Researcher: An arginine flanked by aspartate and histidine marks the site on our target, a DUF1330 domain-containing protein from Alphaproteobacteria. The binder is a nanobody, numbered sequentially rather than by an antibody scheme.

The target sequence is: MAAYIIAQIDVTDLEGYKKYASQTVAIAESFGGKCLVKAGASEQIEGAGPDRHVVIEMPDVATAKAFYNSDVYRAILPIALKNSNRDLVIVEGV

The starting nanobody is: EVQLVESGGGLVQPGGSLRLSCAASGFTISSKISIGWVRRAPGKGEELVAKLPLRSGRQYYADSVKGRFTISADISKNTAYLQMNSLRVEDTAVYYCARYEPPDDDWHDIIIWGQGTLVTVSS

The two are predicted to dock like this:
């Protein structure tokens, strides 16, 4: 079953964050991923939350975890953590 | 006209406290923006000290000020604040309030700056 990486992001330093963000789609694609949402316009309908969202479809949960834990992704992850406050989840699809 | 006016700077001894205010006019502090404090010290360039995205409320602090500084906003007064505790000589700088728009298109920040307020920490 497909899995979805869903991130909700407050960017603290945009120029710094771009250095990470410019690489993420290519890395995800090398694991068979497909970016469905990347910083698309959003409207807060209920509650409170960040204004930036990323959704990546992955072949399955195991592959989504392999992507997140890969050496190539872990090499750029510190850039994201330094330049944003974000929440990231892996959610299994139907 | 969109303006940010900082106040509350001054001379303070090491270990002291100051509260900076940033009064907004020409716009309302709302969930569509973030408010930040940036400082400029002689010889050090600009440093983002704190940022408050109003949509999420999730505060950011530079490592140099974590545990000592607190950013907040009072929407009813259309004013943001920076509470600075346990001040050190290296906190001496001009402090600027900034308004950040979400970088939806082109990934460029639109930033409106205040005039700055001087904080001097000296014994």
């Amino acid at each position: 079953m497909a899995a979805y990486i869903i991130a909700q992001i407050d960017v603290t330093d945009l120029e710094g964050y771009k250095k990470y963000a410019s690489q993420t789609v290519a890395i995800a694609e090398s694991f068979g991923g497909k970016c469905l949402v990347k910083a698309g316009a959003s409207e807060q309908i209920e509650g409170a939350g960040p204004d930036r969202h990323v959704v990546i479809e992955m072949p399955d949960v195991a592959t989504a975890k392999a992507f997140y834990n890969s050496d190539v992704y872990r090499a750029i992850l510190p850039i994201a953590l330094k330049n944003s406050n974000r929440d990231l989840v892996i959610v299994e699809g139907v | 006209e969109v303006q940010l006016v900082e106040s509350g700077g001054g001379l303070v001894q090491p270990g002291g406290s100051l509260r900076l205010s940033c009064a907004a006019s020409g716009f309302t502090i709302s969930s569509k923006i973030s408010i930040g404090w940036v400082r400029r010290a002689p010889g050090k360039g600009e440093e983002l000290v704190a940022k408050l995205p109003l949509r999420s409320g999730r505060q950011y602090y530079a490592d140099s000020v974590k545990g000592r500084f607190t950013i907040s906003a009072d929407i009813s007064k259309n004013t943001a604040y920076l509470q600075m505790n346990s001040l050190r000589v290296e906190d001496t700088a001009v402090y600027y309030c900034a308004r950040y728009e979400p970088p939806d298109d082109d990934w460029h920040d639109i930033i409106i700056w205040g005039q700055g307020t001087l904080v001097t920490v000296s014994s």

Modeller: That arginine is target R52. Binder W107, in CDR3, rests against it and the helix residues L14 and K18, while CDR2 lies around target D10 and the G49–D51 loop. All structures and outcomes here are computed, with no experimental confirmation. Each mutant is built from and compared with the incumbent, the best design so far.

Researcher: Is predicted binding better after R55K, or not?

Modeller: It's far worse. Binder R55, in CDR2, hydrogen-bonds to target S42, Q44 and the G49 backbone, and lies against P50 and D51. The mutant has no reliable placement. Lysine keeps the charge, so charge alone seems insufficient.

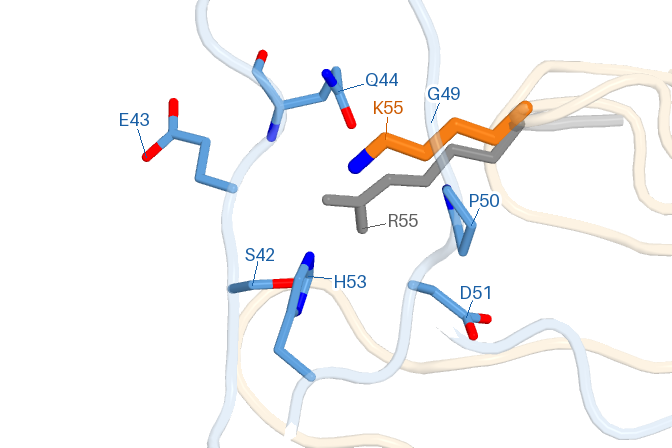
R55K overlaid on the earlier pose near target S42 and Q44, with the old side chain gray, the new orange and target residues blue. Throughout, dashed lines are the polar contacts of just the one model drawn; some don't hold up in repeat predictions, and the text doesn't count them.

Researcher: Should I expect K51N/R55S to boost binding?

Modeller: No, expect a steep decline. Binder K51, also in CDR2, hydrogen-bonds to the backbone of target V11 and T12. Both replacements may be too short to reach their partners, but the pose is uncertain and their effects can't be separated.

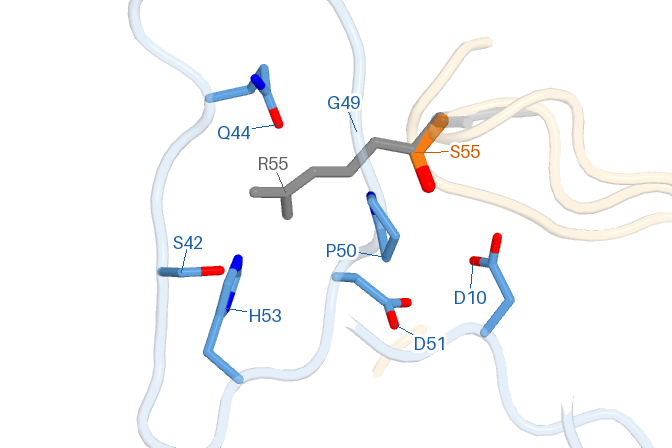
R55S overlaid on the earlier pose near target S42, Q44 and D51.

Researcher: Does R55D compromise predicted binding?

Modeller: Yes, severely, and no trustworthy pose emerges. Aspartate lacks arginine's hydrogen-bond donors and would bring negative charge near target D51, plausibly a poor fit.

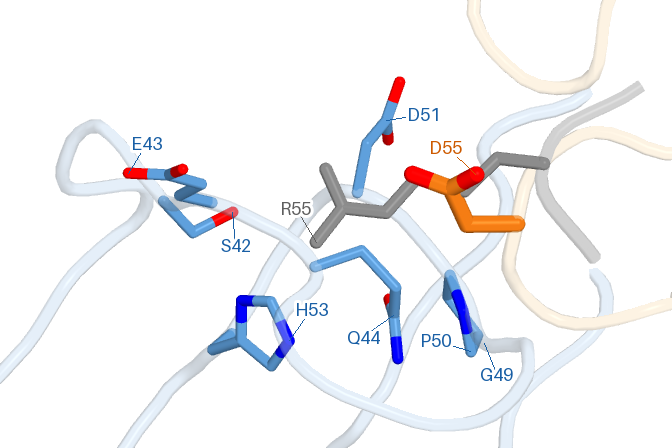
R55D overlaid on the earlier pose near target Q44 and D51.

Researcher: Is modelled binding better after P53N?

Modeller: No, much worse. Binder P53 sits against target D10, while the mutant's placement is unresolved. Proline restricts the backbone, so it may hold CDR2 in shape.

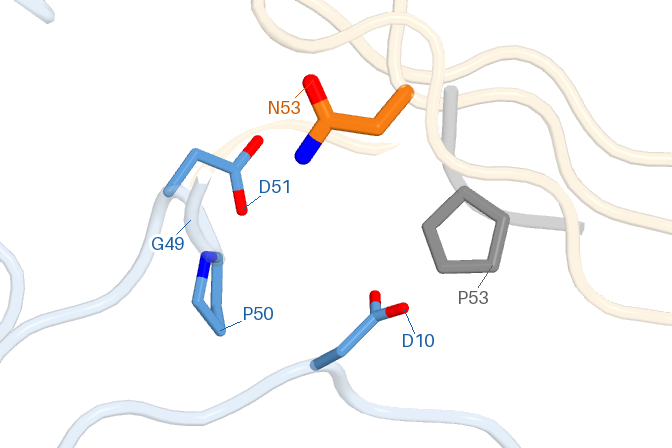
P53N beside target D10 and D51.

Researcher: Should I expect a boost from W107V?

Modeller: No, expect a large drop. The tryptophan spans target L14, K18 and R52, and its backbone hydrogen-bonds to K18. Valine probably can't cover that surface, though there is no dependable pose to inspect.

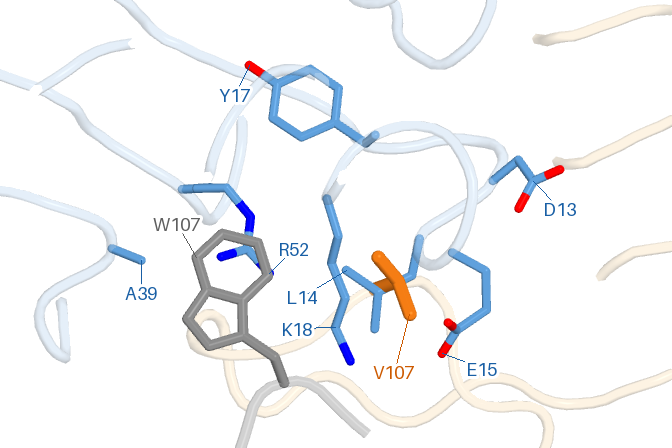
W107V overlaid on the earlier pose among target L14, K18 and R52.

Researcher: Does D109E compromise binding relative to the incumbent?

Modeller: No, it's a predicted improvement and carries forward. This CDR3 residue touches target L14 before and after, while binder W107 gains contact with target A21. The extra methylene may let the loop settle better against the helix.

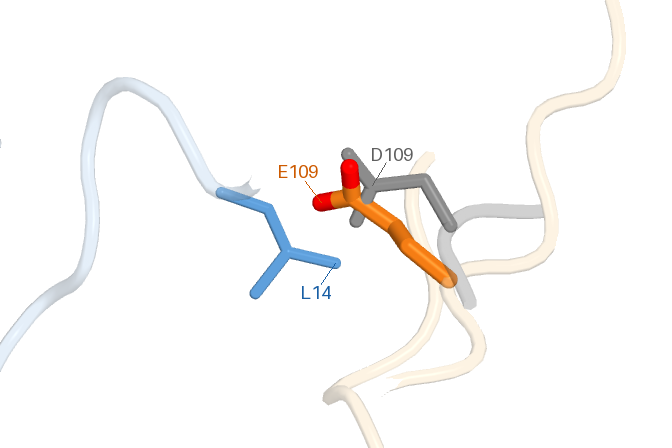
D109E beside target L14.

Researcher: Is predicted binding better after H108D, or not?

Modeller: It's about unchanged, so the incumbent stays. The CDR3 histidine only grazes target L14, and aspartate finds no lasting partner.

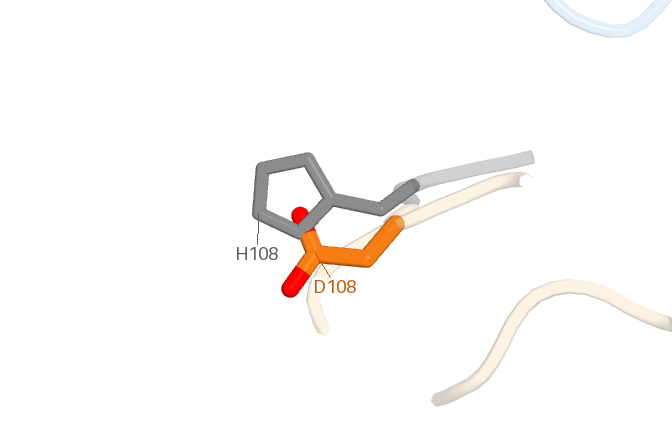
H108D, with no target residue near enough to draw.

Researcher: Should I expect P103I/D106S to boost binding?

Modeller: Yes, a boost is predicted, and both CDR3 changes are kept. Neither old residue steadily contacts the target, nor does I103, but the S106 backbone hydrogen-bonds to target R52. The loop may rearrange, though neither change can be credited alone.

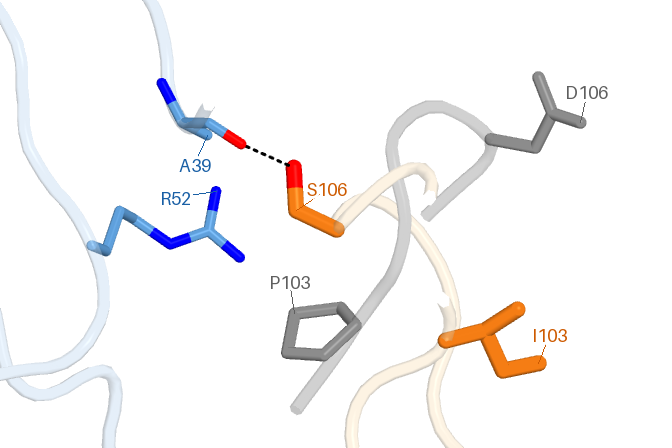
P103I/D106S near target A39 and R52, with the old binder overlaid on the new pose.

Researcher: Does P53R compromise modelled binding?

Modeller: Yes, badly. Arginine might seem suited to the acidic target D10 that proline touches, yet the mutant can't be placed with confidence. Shape may matter more here than charge.

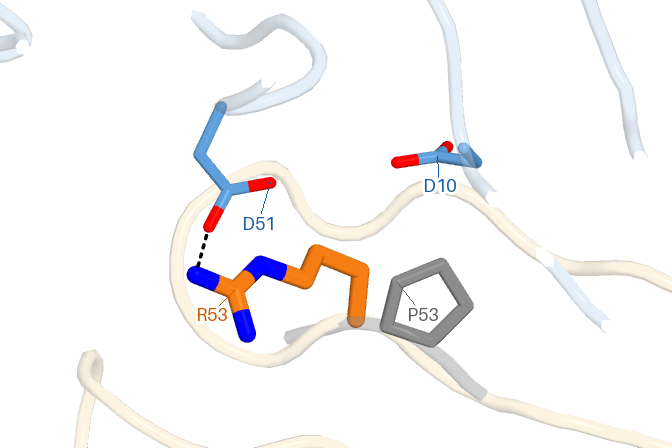
P53R near target D10 and D51.

Researcher: Is predicted binding better after R55L/S106N?

Modeller: No, it's worse. Leucine lies against target Q44, G49 and D51 but loses arginine's hydrogen bonds, while N106 keeps the backbone bond to target R52. Binder K32 gains a bond to the target S42 backbone, and W107 reaches target A39. The lost bonds are a plausible cause, but neither change is isolated.

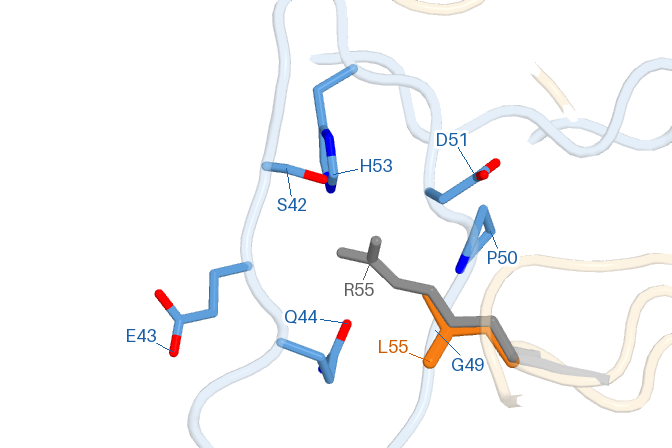
R55L beside target Q44, G49 and D51.

Researcher: Should I expect a boost from H108D on the present incumbent?

Modeller: Yes, expect one, and the change stays. Histidine only brushes target L14 and K18, whereas aspartate forms a salt bridge with K18 and a backbone hydrogen bond to R52. Binder D104 and D105 pick up target A41 and A39, R55 shifts from target P50 to G49, and W107 loses its bond to K18. Since this change is neutral without P103I/D106S, that pair may position the loop to use it.

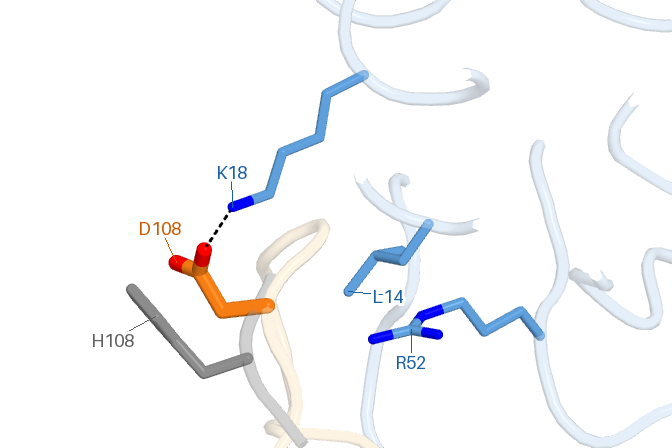
H108D with target L14, K18 and R52.

Researcher: Does P102Y/D108W compromise predicted binding?

Modeller: Yes, greatly. In CDR3, tyrosine presses against target D51 and R52, which proline hardly reaches. But tryptophan gives up aspartate's salt bridge and backbone bond, and binder W107 trades target V11 and V54 for L14. Those losses may outweigh the added packing, though either change could be responsible.

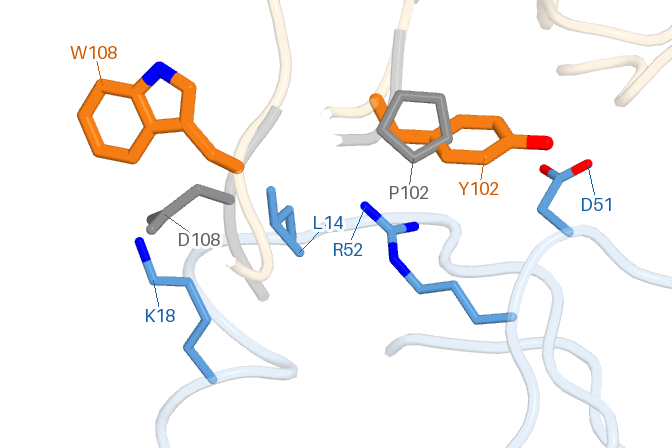
P102Y/D108W with target L14, K18, D51 and R52.

Researcher: Is computed binding better after R55Q, or not?

Modeller: It's about level, so arginine stays. Glutamine loses the bonds to target S42 but hydrogen-bonds to Q44 and the backbone of G49 and P50. A long side chain with a branched polar tip may suffice without charge, at least on this incumbent.

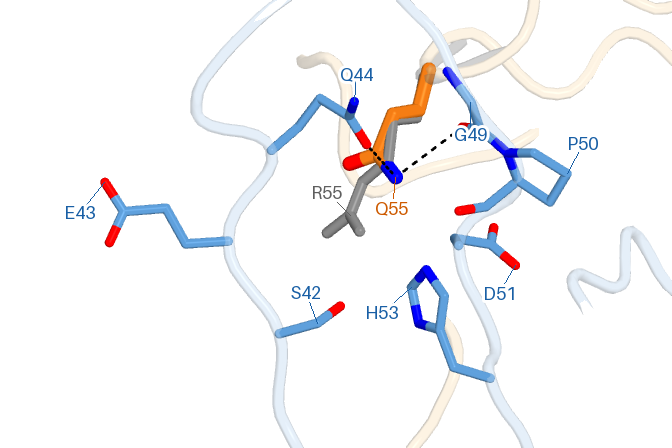
R55Q among target S42, Q44, G49 and P50.

Researcher: Should I expect P53H to boost binding?

Modeller: No, expect a sharp decline. Histidine keeps contact with target D10 and adds packing and a hydrogen bond with D51. Meanwhile, binder R55 exchanges its bonds to target S42 for bonds to the G49 and P50 backbone. These contacts don't readily explain the drop; losing proline's rigidity might.

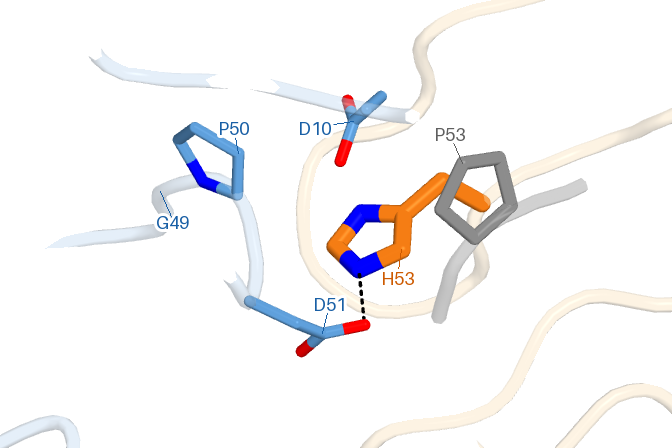
P53H beside target D10 and D51.

Researcher: Does D105N compromise predicted binding?

Modeller: No, it roughly matches the incumbent, which stays. Either CDR3 residue bonds backbone to backbone with target A39, so the charge appears dispensable.

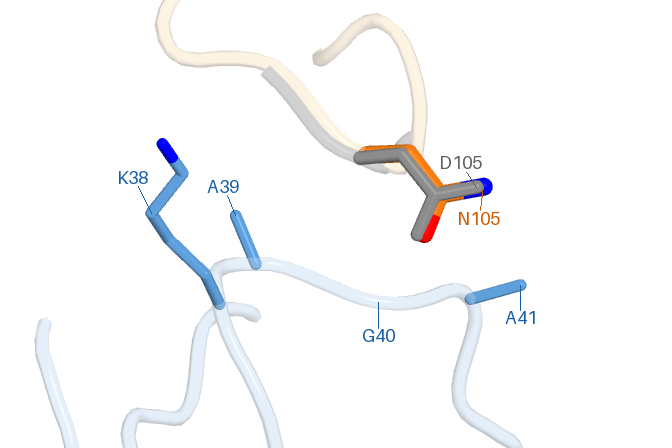
D105N near target A39 and G40.

Researcher: Is predicted binding better after D104Y, or not?

Modeller: Better, yes, and it's kept. In CDR3, aspartate touches target A41, whereas tyrosine covers G40 too, and such small residues plausibly leave room for a flat ring. Binder I103 gains a backbone bond to target R52 and W107 regains target L14, while R55 leaves target G49.

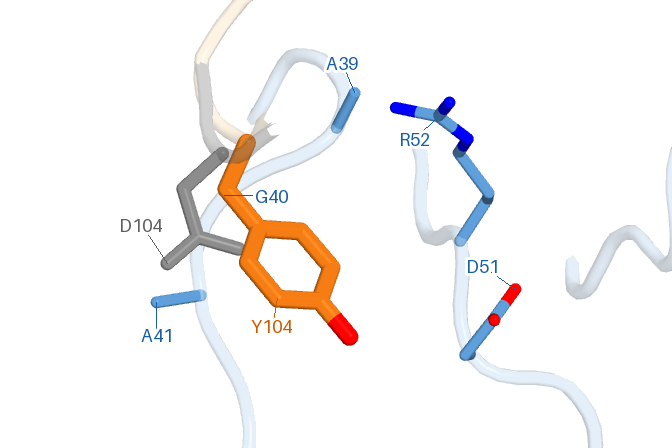
D104Y with target G40, A41 and R52.

Researcher: Which design is best overall?

Modeller: The one carrying P103I/D104Y/D106S/H108D/D109E. It ranks far above the start, with a confidently predicted interface.

Its sequence is: EVQLVESGGGLVQPGGSLRLSCAASGFTISSKISIGWVRRAPGKGEELVAKLPLRSGRQYYADSVKGRFTISADISKNTAYLQMNSLRVEDTAVYYCARYEPIYDSWDEIIIWGQGTLVTVSS

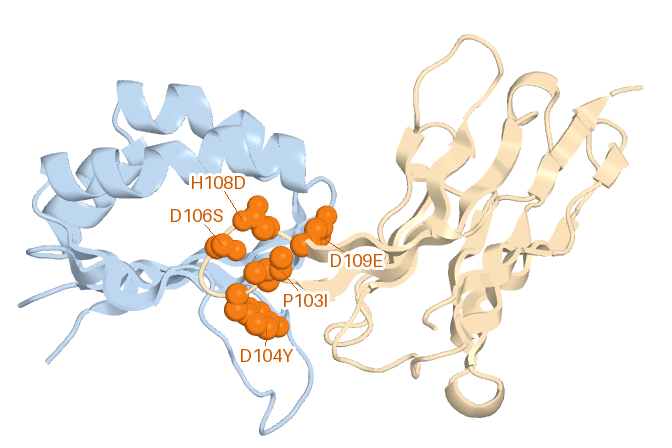
The whole final complex, with the target pale blue, the binder pale orange and side chains differing from the start as orange spheres.

Researcher: What does this target want from a binder?

Modeller: In CDR2, the predictions favor proline at 53 and a long hydrogen-bonding residue at 55, either arginine or glutamine. Around them, binder K51 bonds to the target backbone, S56 bonds to target D10, and R58 forms salt bridges with target D10 and D87, though none of these is varied alone.

In CDR3, they favor tryptophan at 107, wedged between the target helix and R52, an aromatic ring at 104 over target G40 and A41, and glutamate at 109 beside target L14. With I103 and S106 present, they also favor aspartate at 108 facing target K18, while the loop's backbone holds R52.

They disfavor replacing P53, shrinking W107, putting lysine or aspartate at 55, and the bulky P102Y/D108W pair, even where a change adds contacts.